# A nanobody against a HicA family toxin

We start with a 119-residue nanobody set against a type II toxin-antitoxin system HicA family toxin from Methanospirillum.

The target: MPSRKFVALLTKGNARLIRQRGTSHAIFERISGGIKYHAPVVMAKDELSSHYMLIVLRQLGFTDDEIEDLLG

The starting design: QVQLVESGGGLVQAGGTLKLSCAASGSISSLLLLAWYRQAPGKQRELVASILRGGYIDYADSVKGRFTISKDNAENTLYLRMNSLKPEDTAVYYCKALESRRRRLYDYWGQGTQVTVSS

Every structure here comes from a model, and every effect on binding is predicted from those structures rather than measured. Numbering is sequential along each chain, with no antibody scheme.

In the binder's CDR1, Leu32 rests against target Glu68 and Leu71. In CDR2, Arg53 forms a salt bridge with target Glu68, Tyr56 meets target Met1, and Ser50 and Asp58 hydrogen-bond to the target's own Ser50. CDR3 lies along target Leu54, Asp64, Asp65, Ile67 and Glu68, while framework residues Tyr37 and Leu47 reach target His51.

## CDR3 and the rim of the interface

Trial 1 makes the change L31F, which roughly matches the parent sequence, our best design so far, in predicted binding. Neither leucine nor phenylalanine holds a steady contact here, which may explain the tolerance, although binder Asp58 slips off target Glu47. We keep Leu31.

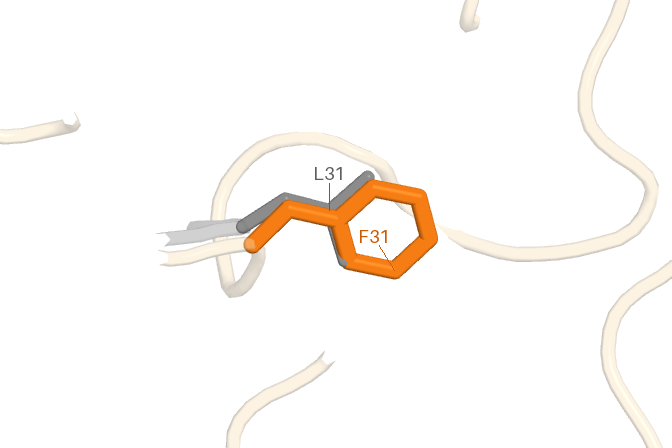
L31F, with the old side chain gray and the new one orange; target residues, blue in close-ups, are too distant to appear. Throughout, dashed lines are the polar contacts of just the one model drawn; a bond that most other predictions lack is treated as absent in the text.

Trial 2 is the mutant G54V with S100L, and predicted binding is greatly diminished. In the parent sequence, Gly54 grazes target Leu71 and Gly72, and Ser100 hydrogen-bonds to target Glu68. The variant has no reliable placement. Crowding at either site or the missing hydroxyl could be responsible.

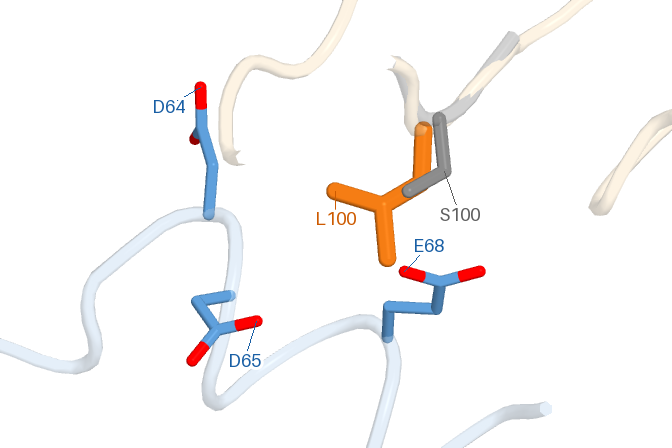
S100L laid onto the earlier design's pose, beside target Asp64, Asp65 and Glu68.

Swapped into the parent sequence in trial 3, I57L severely impairs modelled binding. Binder Ile57 only brushes target Glu47, yet moving its branch point leaves no dependable pose. The contacts don't explain this.

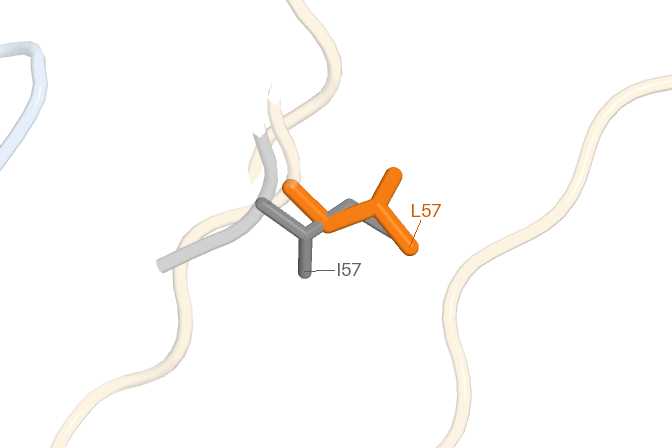
I57L, with no target residue near enough to draw.

In trial 4, the sequence containing I57T and R103K is predicted to bind more tightly. Binder Thr57 skims target Glu47 and now Met1, while Lys103 keeps arginine's positive charge against target Asp65. Binder Leu33 gains contact with target Ser50, though the binder's Tyr37 and Leu98 let go of target His51 and Leu54. We can't credit either change alone, and both carry forward.

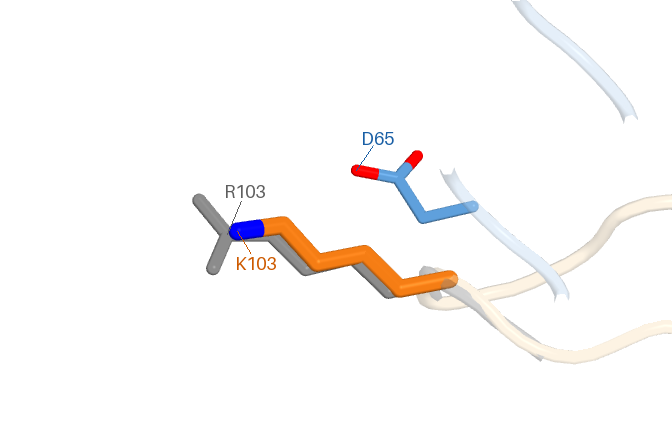
R103K beside target Asp65.

Trial 5 pairs Y59F with L105K, and in prediction it falls far below the parent sequence. Binder Tyr59 and Leu105 make backbone hydrogen bonds to target Glu47 and Asp64, respectively, and the leucine also leans on target Ile67. The variant cannot be placed with confidence. A charge against that nonpolar isoleucine is a plausible cost, but Y59F may contribute.

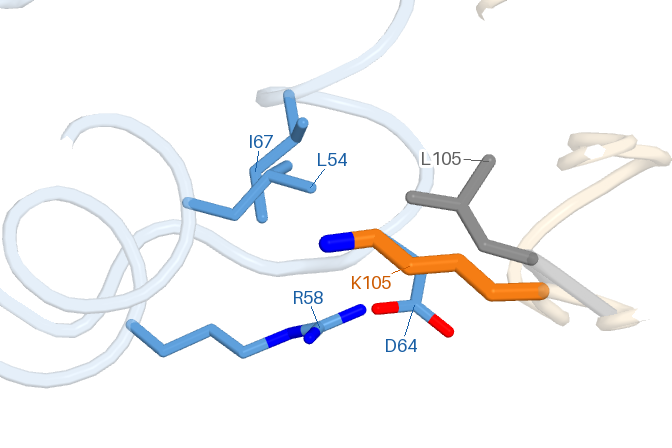
L105K laid onto the earlier design's pose, with target Leu54, Arg58, Asp64 and Ile67.

## Along the target's helices

Trial 6 is the mutant L33I, and predicted binding is enhanced. Leucine reaches only target Ser50, whereas isoleucine also reaches target Leu54. Binder Leu98 regains that same leucine, although binder Arg53 sits less closely against target Glu68. Branching nearer the backbone seems to suit this small hydrophobic cluster, and Ile33 joins the parent sequence.

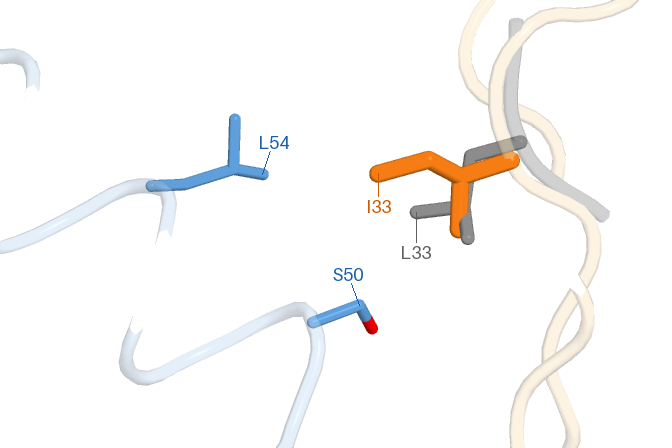
L33I with target Ser50 and Leu54.

Introduced together in trial 7, I33A and K103G sharply impair computed binding. Their former contacts with target Ser50, Leu54 and Asp65 vanish, and the nanobody sits differently, its Ala33 just reaching target His25 and its Gly103 skimming target Glu29, Lys36 and His38. Trimming both side chains probably removes support for the original arrangement.

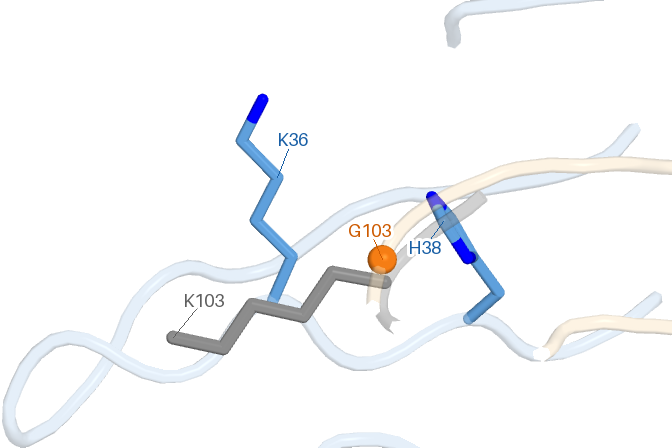
K103G, with the old binder laid onto the new pose near target Lys36 and His38.

In trial 8, the sequence containing L32V and L52I is expected to bind far more loosely. In the parent sequence, Leu32 covers target Glu68 and Leu71, and Leu52 meets target Met53. No convincing pose emerges for the variant. Both replacements are hydrophobic, so reach or shape may matter at one site or both.

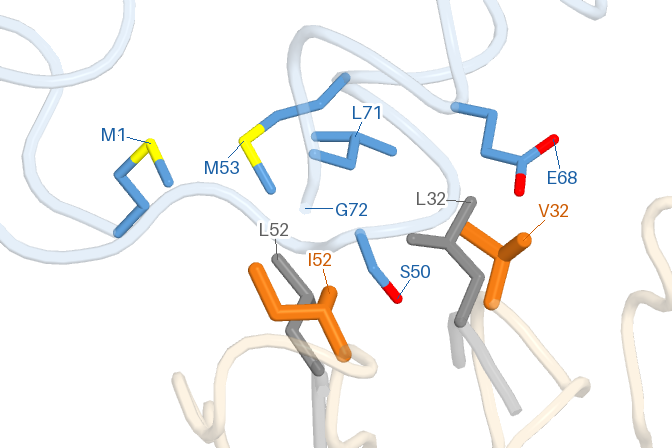
L32V and L52I among target residues including Met53, Glu68 and Leu71.

Trial 9 makes the change R104G, which is predicted to underperform the parent sequence by a wide margin. Old and new residues both make only glancing contact with target Asp64, but neighbouring binder Lys103 loses target Asp65. Glycine may loosen the loop, and it removes a positive charge near an acidic patch.

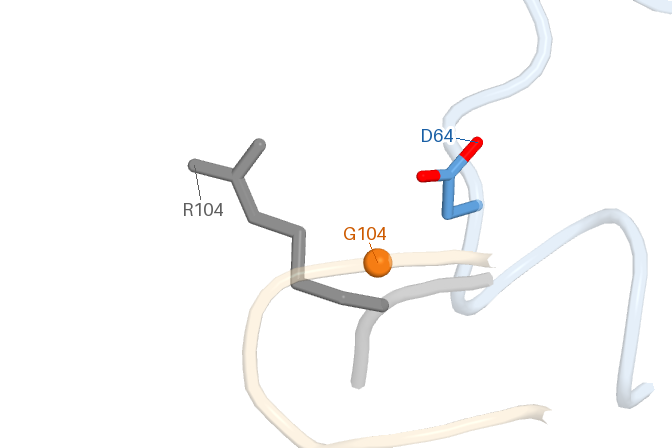
R104G beside target Asp64.

Trial 10 is the mutant L32Y with I33L, and modelled binding is much diminished. Binder Leu32 and Ile33 together span target Ser50, Leu54, Glu68 and Leu71, while the variant has no trustworthy placement. The return to Leu33 undoes trial 6, and tyrosine may also be too bulky next door.

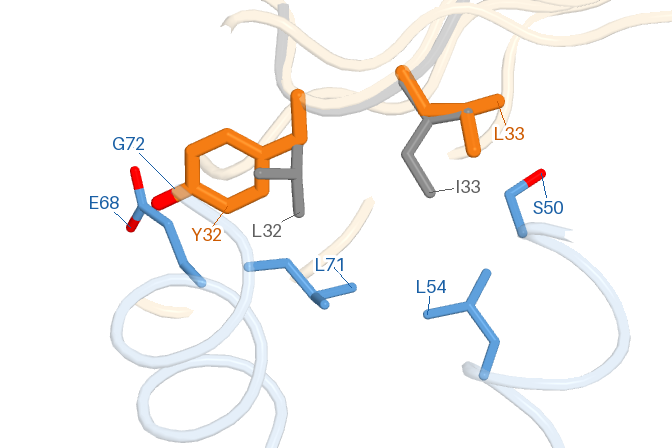
L32Y and I33L laid onto the earlier design's pose, near target Ser50, Leu54, Glu68 and Leu71.

## CDR2 and the target's N-terminus

Swapped in for trial 11, Y56W leaves predicted binding essentially unaltered. Tryptophan lies against target Met1, Pro2 and Lys5, just as tyrosine does in the parent sequence. Either broad aromatic face appears to serve, and we keep Tyr56.

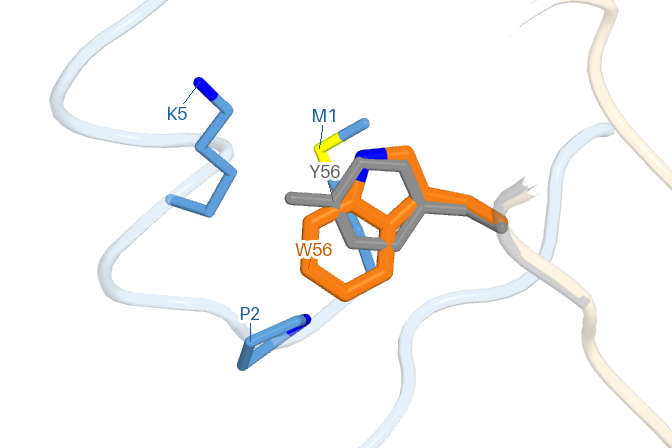
Y56W with target Met1, Pro2 and Lys5.

In trial 12, the sequence containing T57Y is predicted to bind more loosely. Like threonine, tyrosine only brushes target Met1 and Glu47. Farther away, target Glu68 loses its contact with binder Leu32 and its hydrogen bond with binder Ser100, suggesting that the larger residue shifts the fit indirectly.

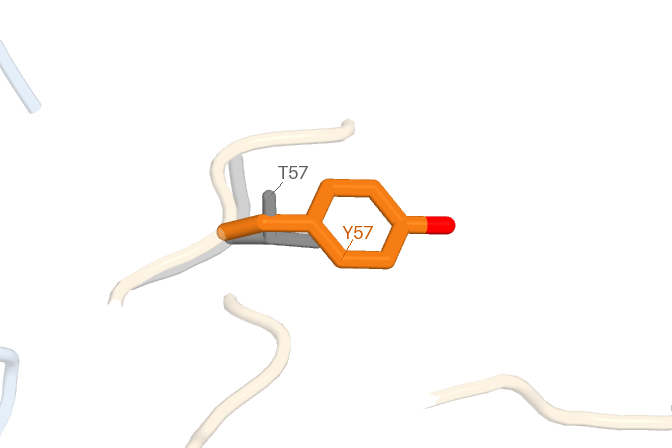
T57Y, with no target residue within drawing distance.

Trial 13 tries Y56T, whose computed standing is far below the parent sequence. The ring that covers target Met1, Pro2 and Lys5 is gone, and the pose becomes uncertain. Taken with trial 11, this suggests that threonine offers too little surface for that stretch.

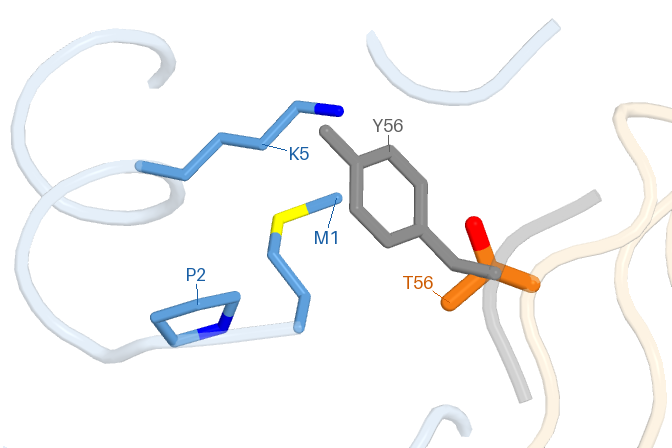
Y56T with target Met1, Pro2 and Lys5.

Trial 14 is the mutant I33L with T57P, and expected binding is diminished. Binder residues 33 and 98 both lose target Leu54, mirroring trial 6. Binder Pro57 still grazes target Glu47 but no longer Met1, and binder Ser100 loses its hydrogen bond to target Glu68. The reversal at position 33 probably explains at least part of the decline.

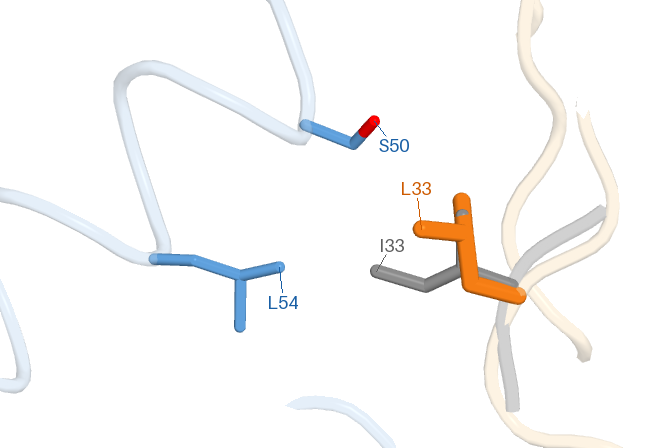
I33L with target Ser50 and Leu54.

## CDR2 and CDR3 at the acidic patches

Placed in the parent sequence in trial 15, L52I and R104Y strongly impair predicted binding. Beforehand, binder Leu52 touches target Met53 and binder Arg104 hovers by target Asp64; afterwards, there is no reliable pose. L52I also appears in trial 8, and this arginine is also lost in trial 9, so either change could be responsible.

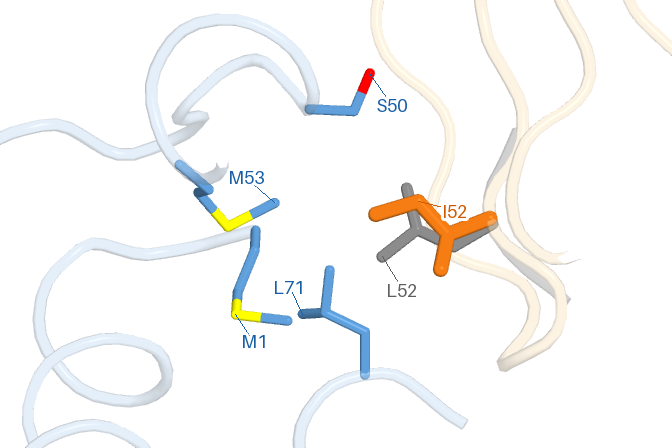
L52I with target Met1, Ser50, Met53 and Leu71.

In trial 16, the sequence containing R53N and D58N is modelled as binding much more loosely. Binder Arg53 supplies the salt bridge to target Glu68, while binder Asp58 sits against target Glu47 and Ser49 and hydrogen-bonds to the backbone of target Ser50. The variant finds no secure placement. Neutral asparagine cannot form that bridge and may be a weaker backbone partner, but we can't separate these effects.

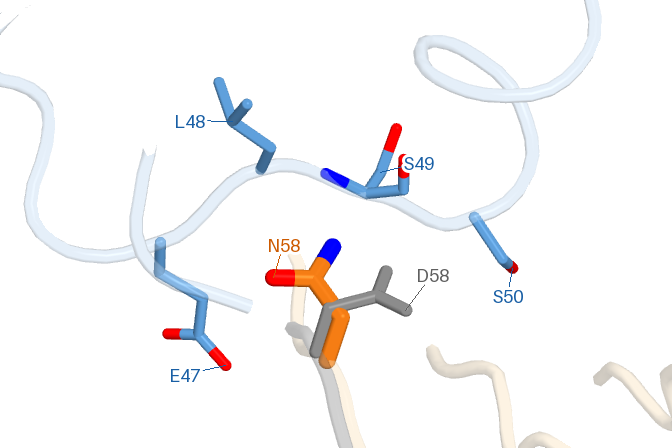
D58N with target Glu47, Leu48, Ser49 and Ser50.

Trial 17 combines G54A with S100P and is predicted to outperform the parent sequence. Binder Ala54 lightly meets target Leu71 and Gly72, where glycine has no steady contact by this stage. Binder Pro100 stays against target Glu68 without serine's hydrogen bond. Meanwhile, binder Arg53 settles against that glutamate and gains a hydrogen bond to the backbone of target Gly72. Both changes restrict the backbone and may steady their loops. Neither is tested alone, and we keep both.

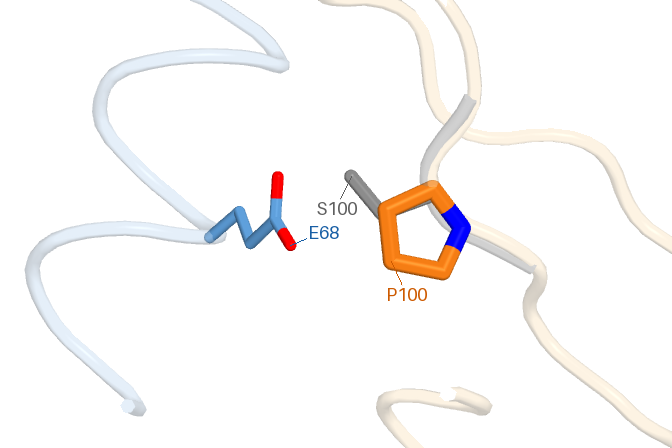
S100P beside target Glu68.

## The interface as a whole

The best design overall comes from trial 17. It carries L33I, G54A, I57T, S100P and R103K, has a confidently modelled interface, and is predicted to bind far better than the start.

Its sequence: QVQLVESGGGLVQAGGTLKLSCAASGSISSLLILAWYRQAPGKQRELVASILRAGYTDYADSVKGRFTISKDNAENTLYLRMNSLKPEDTAVYYCKALEPRRKRLYDYWGQGTQVTVSS

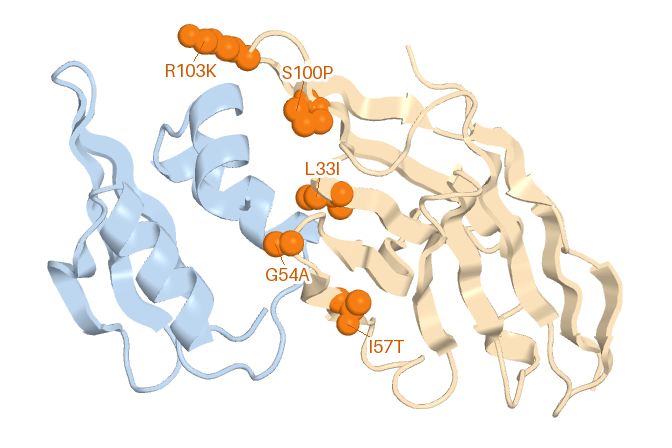
The final complex, with the target pale blue, the binder pale orange, and side chains that differ from the start as orange spheres.

So what does this target want? The predictions favor closely fitting aliphatic side chains against its helices: binder Leu32 on target Leu71, binder Ile33 and Leu98 on target Leu54, binder Leu52 on target Met53, and binder Leu105 on target Ile67. They also favor tyrosine or tryptophan at binder position 56, over the target's N-terminus.

Around these, the favored design answers acid with base. Its Arg53, Lys64, Lys103 and Arg104 face target Glu68, Glu47, Asp65 and Asp64, respectively, while its Ser50, Asp58 and Tyr59 backbone supply hydrogen bonds. Binder Ala54 and Pro100 are favored as a pair, and position 57 seems to prefer a beta-branched residue such as threonine.

The predictions argue against a small residue at binder position 56, glycine at 104, and leucine or tyrosine at 57. Less certainly, because the changes come in pairs, they discourage reshaping the binder's Leu32 or Leu52, trimming 33 and 103, neutralizing 53 and 58, putting a charge at 105, or combining valine at 54 with leucine at 100.